Designing a nanobody against a transglycosylase SLT domain-containing protein

A tyrosine flanked in sequence by an arginine and an aspartate was the landmark of this site, a mostly helical surface on a bacterial transglycosylase SLT domain-containing protein. Its ring offered a face for nonpolar packing, and its hydroxyl a partner for hydrogen bonds. The binder was a nanobody of 125 residues.

Target sequence: MKKVFFAAFFLSASMLPGVSSAFCFDQAGLYYNIPADLLRSIARVESNHNPAAVNRNKNGTMDYGLMQVNSRWARELGERWAYIHDPCYNVTVGAWILSRCFSRYGYAWEAVGCYNTGRADGARTRSYVKKVIDAMNSKDGSGRDGRP

Starting nanobody: QVQLQESGGGLVQAGGSLRLSCAASGGTGFIIIMGWFRQAPGKEREFVAASIGGSGSTYYADSVRGRFTISRDNAKNTVYLEMNSLKPEDTAVYYCAAARFPDPNELPRNDYYFWGQGTQVTVSS

Predicted structure:
Amino acid sequence: MKKVFFAAFFLSASMLPGVSSAFCFDQAGLYYNIPADLLRSIARVESNHNPAAVNRNKNGTMDYGLMQVNSRWARELGERWAYIHDPCYNVTVGAWILSRCFSRYGYAWEAVGCYNTGRADGARTRSYVKKVIDAMNSKDGSGRDGRP
Amino acid sequence: QVQLQESGGGLVQAGGSLRLSCAASGGTGFIIIMGWFRQAPGKEREFVAASIGGSGSTYYADSVRGRFTISRDNAKNTVYLEMNSLKPEDTAVYYCAAARFPDPNELPRNDYYFWGQGTQVTVSS
């Protein structure tokens, strides 16, 4: 292992990928008034914190990056779609999408489900919410009070 | 409202170097992208380089990759463009651009770029 890589990795290793400021969970969370740990948990469910994740959907659209941002947003983002692979930009777009779900359905777990399904109801939405709750609970093992 | 102030343009001989600066002030919101575009006479404005906030990632047009370096000082809200190995083809007005991400109820297209007044770069042979 080269000295330069070890030194750079050591400086970066003081910040876990899930809490790295380079991924902008804290910045995006602060701006959109979303708990940063919620954003981290969604990124874990969506990509297991892999900024290079790419998945194809049955309808031909693609999902990109940490938050698995759908290519349907390409028209709305315009030229800025070129940055969708950037970890910080990807998280920021994901947070914005989630904030729209909260604006539409209120600050509730159903709105978190809307991030994945576009809806606040239904079995797929509830299944997604369970995955996010489980990801949040993996550290402390406690239940939730019914709010994100 | 975000205001952008460019500086550093001028006349330089081919092969020379210039450093552009752009300071952002005012406004609210998360300025996630700062960067540079340019427009030569009779041509459309084209992308040159961009810096993403938080991550520090940089992006370049193919025509300038390896010759230009963008950097960002977040404490000063300032972006720089170091231009080396300049060619006559780099002659243009250079515009600083900044993008903030919209509020939840806004569409992304409505607020994306704030523009500076531009600074002339002229590269002579």

Residues are numbered sequentially along each chain, without an antibody numbering scheme. The landmark was target Y83, with R80 and D86 nearby, and the site also included target Y31, Y32, Y89 and W96. All structures and binding outcomes here were computational estimates, and none was measured. Each variant was made by mutating the best nanobody so far, called the parent sequence, and was compared with it.

1. The first variant was I33V/G54T. In CDR1, I33 had packed against target R80, Y83 and Y89, while G54 in CDR2 had only grazed target A22, C24, Q27 and C88. Predicted affinity fell sharply, and no reliable binding mode emerged. Valine may have been too short to fill the space, or threonine may have crowded a turn suited to glycine. The two effects could not be separated, and neither mutation was kept.

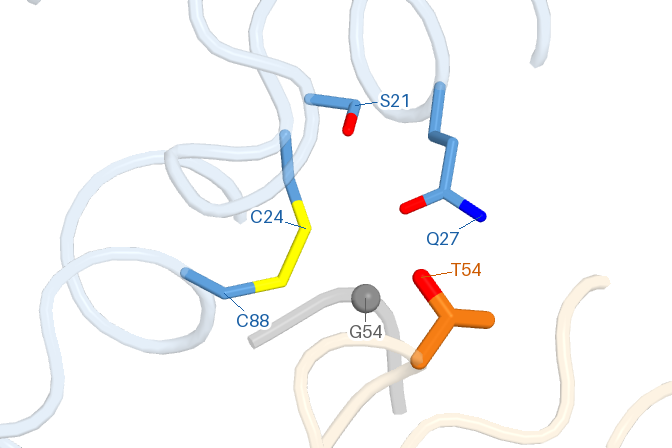
G54T beside target S21, C24, Q27 and C88, with the old side chain gray, the new one orange and target residues blue. These views use one predicted model apiece and draw its polar contacts as dashes; the text goes by what most predictions agree on, which may be fewer bonds.

2. I33R changed only the isoleucine that lay against target R80, Y83 and Y89. It was predicted to weaken binding greatly and was discarded. The model could not place the nanobody with confidence. A long, positive side chain was probably a poor fit for a snug space bordered by the target's own arginine.

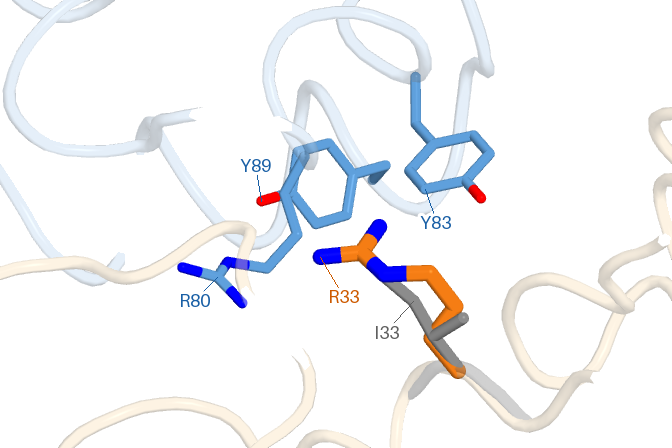
I33R with target R80, Y83 and Y89.

3. I33Y/Y112M again replaced the isoleucine touching target R80, Y83 and Y89, along with a CDR3 tyrosine that brushed target R80. A steep fall in predicted affinity followed, with no dependable complex to inspect. A ring may have been too bulky at position 33, although the methionine could also have been responsible. The parent sequence stayed.

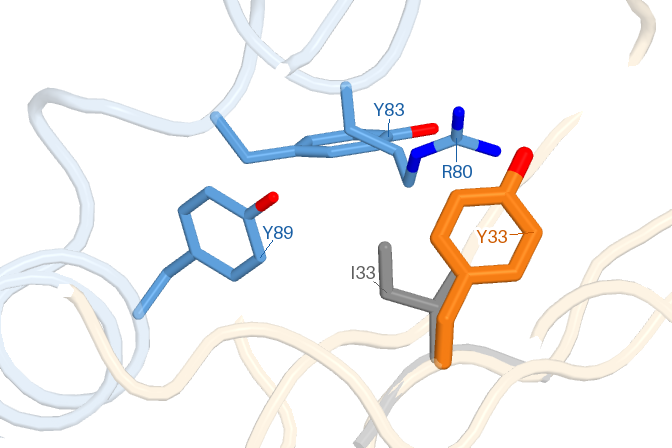
I33Y among target R80, Y83 and Y89.

4. D103T replaced a CDR3 aspartate that hydrogen-bonded to target Y31. Predicted affinity was essentially unchanged, so the variant was not adopted. T103 made a backbone hydrogen bond to target W96 instead. Binder I32 gained packing on target C88, and binder P108 and R109 formed backbone hydrogen bonds to target R80 and E76, respectively. These gains may have offset the lost bond.

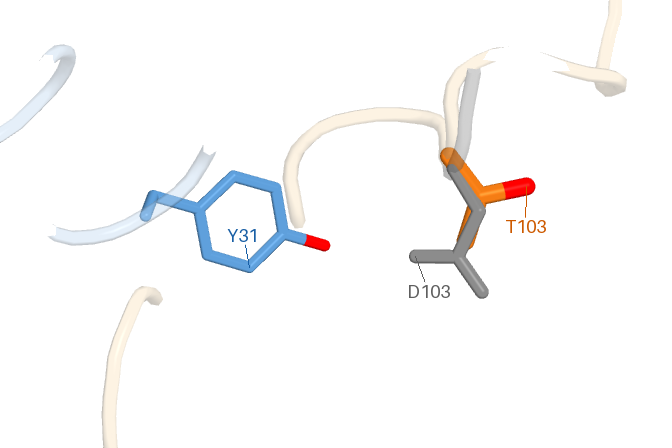
D103T next to target Y31.

5. Y112E put a negative charge in place of the tyrosine that lightly touched target R80. The mutation was predicted to weaken binding severely and was dropped. No trustworthy structure resulted. Although glutamate can pair with arginine, target E76 and L77 also lay nearby, and an acid may have suited neither. The lost ring might also have supported CDR3 itself.

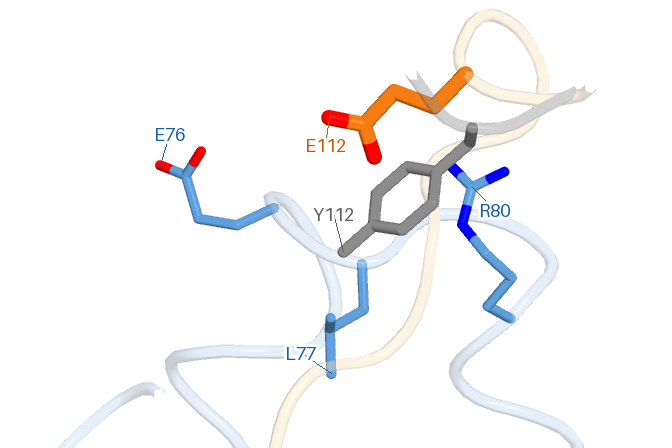
Y112E near target E76, L77 and R80.

6. In Y59I/L107R, the old Y59 of CDR2 had packed on target Y83 and hydrogen-bonded to target D86, whereas L107 of CDR3 had scarcely reached target E76. Predicted affinity fell a long way, leaving the docking uncertain and the parent sequence in place. Isoleucine could supply neither a ring nor a hydroxyl, which offered a likely explanation, but the arginine's share was unknown.

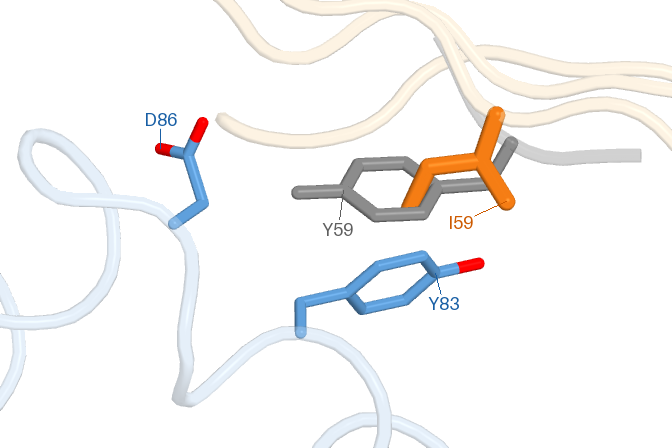
Y59I with target Y83 and D86.

7. Y112F removed just the hydroxyl from the tyrosine at the fringe of target R80. Predicted affinity fell, and the mutation was set aside. F112 actually packed more fully on that arginine, so the contacts did not explain the loss.

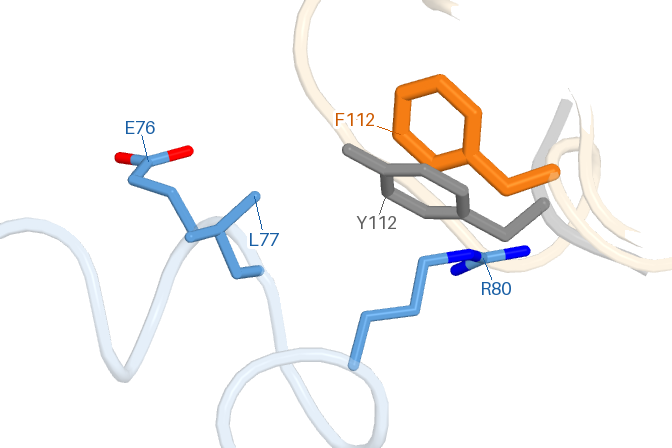
Y112F alongside target E76, L77 and R80.

8. Y112I gave the same tyrosine, with its faint contact to target R80, a branched aliphatic replacement. Predicted affinity held about level, and Y112 was retained. I112 packed on target R80, while binder F30 lost its packing on target Q27 and binder F101 its backbone hydrogen bond to target Y31. Gains and losses may have balanced. Because isoleucine also lacks a hydroxyl, that absence alone could not account for the phenylalanine result.

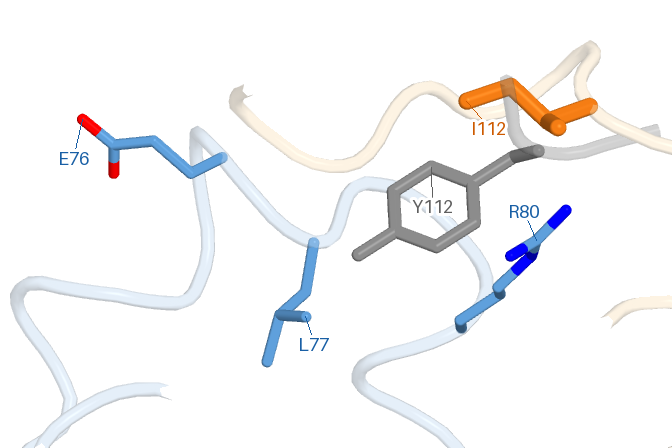
Y112I in the vicinity of target E76, L77 and R80.

9. S57D altered the CDR2 serine that hydrogen-bonded to target D86. The model predicted much weaker binding and settled on no convincing arrangement, so the serine stayed. A hydroxyl can donate a hydrogen bond to a carboxylate, whereas a second carboxylate would be expected to repel it.

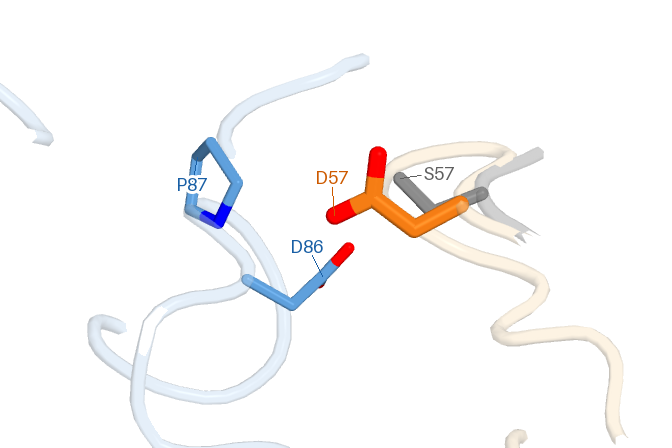
S57D beside target D86 and P87.

10. N105D changed a CDR3 asparagine that made only glancing contact with target R100 and S103. Predicted affinity rose, and this variant became the parent sequence. D105 still only skimmed target R100, with no salt bridge evident. Attraction between opposite charges can act without close contact and may have supplied the gain.

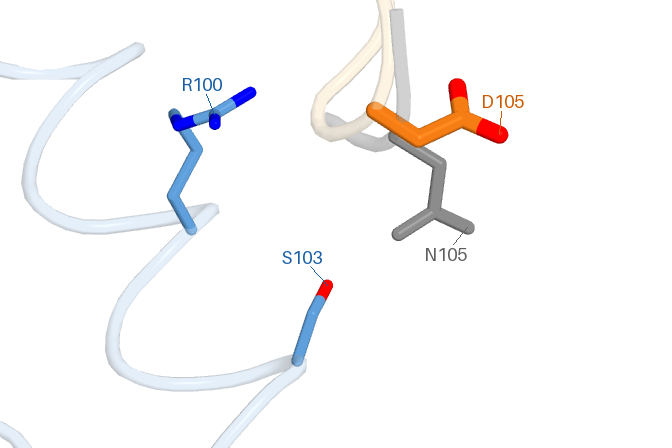
N105D near target R100 and S103.

11. A99L/Y113D changed two CDR3 residues, neither of which touched the target consistently in the current parent sequence. The pair was predicted to strengthen binding, and both mutations were carried forward. L99 now packed on target R80, while binder I33 lost its contact with that residue, and D113 had no persistent partner. Leucine may have covered the arginine's nonpolar stem while aspartate complemented its charge from a distance, but neither mutation was tested alone.

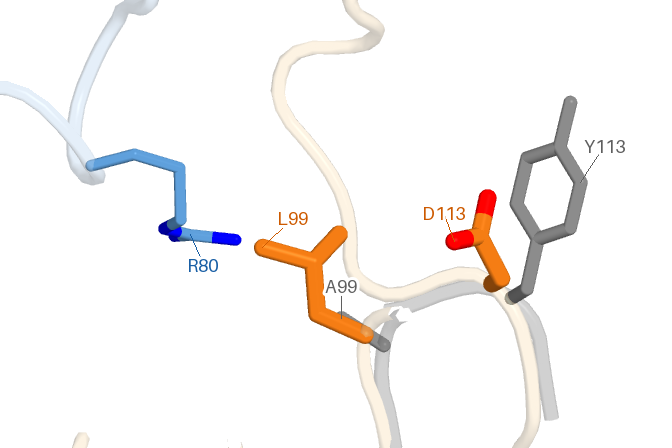
A99L/Y113D with target R80.

12. D105N/Y112P restored the earlier asparagine and put proline into CDR3. D105 had lain at the margin of target R100 and S103, while Y112 by now packed on target R80 and hydrogen-bonded to target Y83. Predicted affinity fell heavily, and the variant was rejected. N105 hydrogen-bonded to target S103, but P112 made no lasting contact. Binder F30 and F101 rearranged their packing, and binder I33 lost target Y89. Giving up the helpful charge, losing the tyrosine's contacts and constraining the backbone could all have contributed.

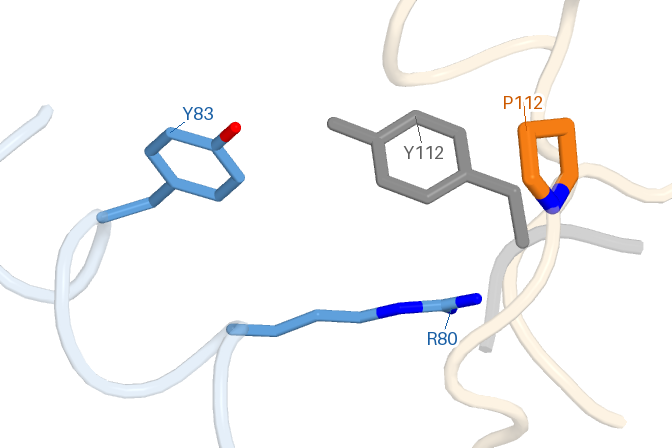
Y112P with target R80 and Y83.

13. D103S replaced the aspartate that, in this parent sequence, hydrogen-bonded to target Y31 and, through the backbone, to target W96. It was predicted to weaken binding and was not kept. S103 preserved only the backbone bond. Binder F101 moved from target Q27, A28 and Y31 toward Y89 and V93, and binder F30 picked up target Q27. Threonine had given up the same Y31 bond at no evident cost, so the difference may have come from this rearrangement or from the changed parent sequence.

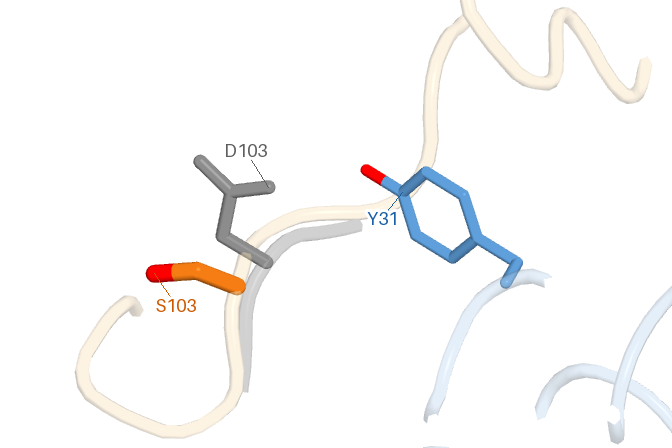
D103S next to target Y31.

14. A50M enlarged a CDR2 alanine that just reached target Y83. Predicted affinity fell far below that of the parent sequence, which remained in use. M50 did pack on the tyrosine, and binder F30 gained target Q27, but binder I33 lost target Y89 and binder F101 lost target Q27. The longer side chain probably wedged into a space with little room to spare, disturbing the packing around it.

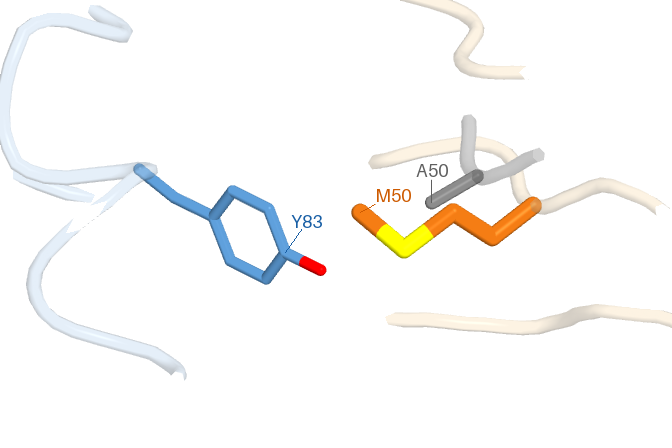
A50M against target Y83.

15. I52T/Y112L replaced a CDR2 isoleucine packed on target Y83, D86 and C88, together with the tyrosine that rested on target R80 and hydrogen-bonded to target Y83. The combination was predicted to weaken binding greatly and was abandoned. The nanobody shifted on the target. T52 contacted only target D86, adding a hydrogen bond, and L112 hardly reached target R80. Binder I32 gained target Y89 and T92, binder I33 lost Y89, and binder D113 formed a salt bridge with target R80. The new contacts apparently could not make up for losing Y83 at both mutated positions, though neither mutation could be singled out.

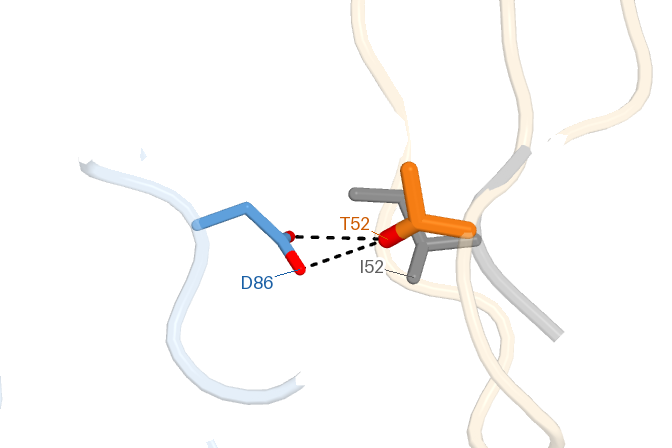
I52T beside target D86.

16. P102I replaced a CDR3 proline that packed on target W96 and made a backbone hydrogen bond to target Y32. Predicted affinity rose sharply, and the variant became the parent sequence. I102 kept both interactions and also reached target R80. Binder I32, Y59 and L99 gained packing on target Y89, D86 and Y83, respectively, while binder F101 lost target A28 and binder Y112 lost target R80. The branched side chain probably filled the space between tryptophan and arginine better, and releasing proline's backbone constraint may have helped the loop settle.

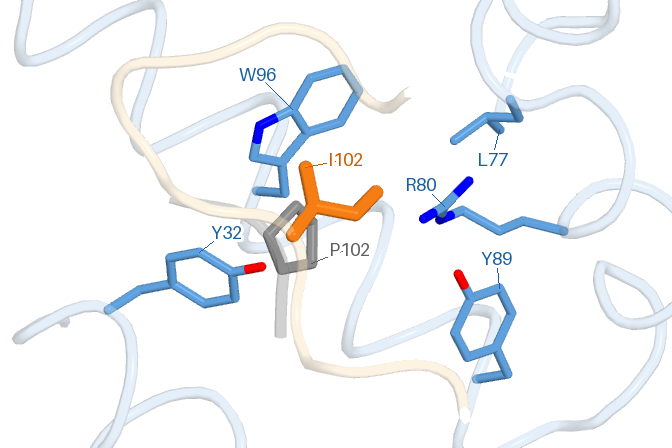
P102I among target Y32, L77, R80, Y89 and W96.

17. Y59E replaced the tyrosine that packed on target Y83 and D86 and hydrogen-bonded to the latter. The result was a large fall in predicted affinity, with no credible bound structure, and the mutation was discarded. Like isoleucine earlier, glutamate lacked the ring and hydroxyl, and it probably added repulsion from target D86.

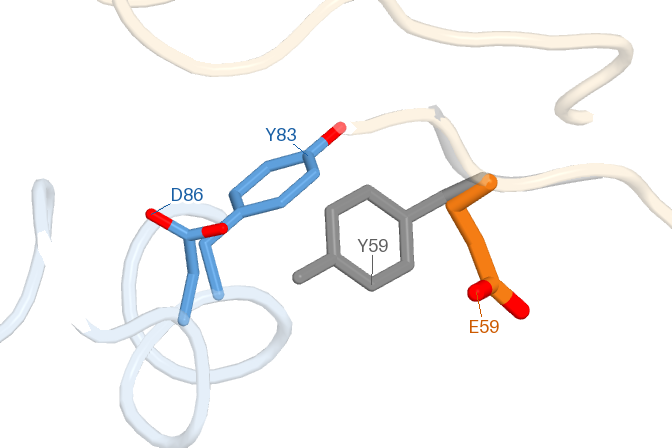
Y59E with target Y83 and D86.

The best design overall was variant 16, carrying A99L/P102I/N105D/Y113D, all in CDR3. Its interface was modelled with confidence, and its predicted affinity was far above that of the starting nanobody.

Final nanobody: QVQLQESGGGLVQAGGSLRLSCAASGGTGFIIIMGWFRQAPGKEREFVAASIGGSGSTYYADSVRGRFTISRDNAKNTVYLEMNSLKPEDTAVYYCAALRFIDPDELPRNDYDFWGQGTQVTVSS

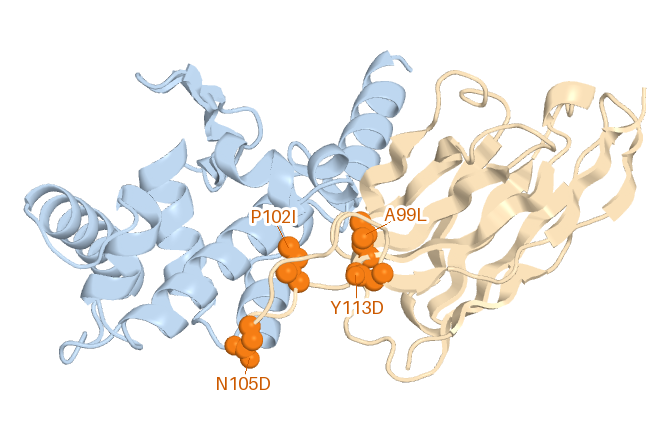
The whole final complex, with the target pale blue, the binder pale orange and the side chains that differ from the start as orange spheres.

Around target Y83 and D86, the predictions favored the original binder residues: isoleucines at 33 and 52 for nonpolar packing, a small alanine at 50, and the hydroxyl donors S57 and Y59 facing the aspartate. Y112 also packed on and hydrogen-bonded to target Y83 in the final model, and no variant replacing it improved predicted affinity. Across the site, binder F101 lay against target Y31 and Y32, while backbone hydrogen bonds from positions 102 and 103 reached target Y32 and W96. Aspartate remained the choice at 103, though threonine was tolerated in the starting design.

Near target R80, W96 and R100, the predictions favored aliphatic packing with negative charge at its edge. Isoleucine at binder position 102 and aspartate at 105 each helped as single mutations. L99 and D113 were supported only as a pair, with D113 forming a salt bridge to target R80 in the final model. The changes to avoid, by these predictions, were acids facing target D86, arginine at 33, extra bulk at 50 and glutamate at 112. An added contact was favored only when the rest of the interface could accommodate it.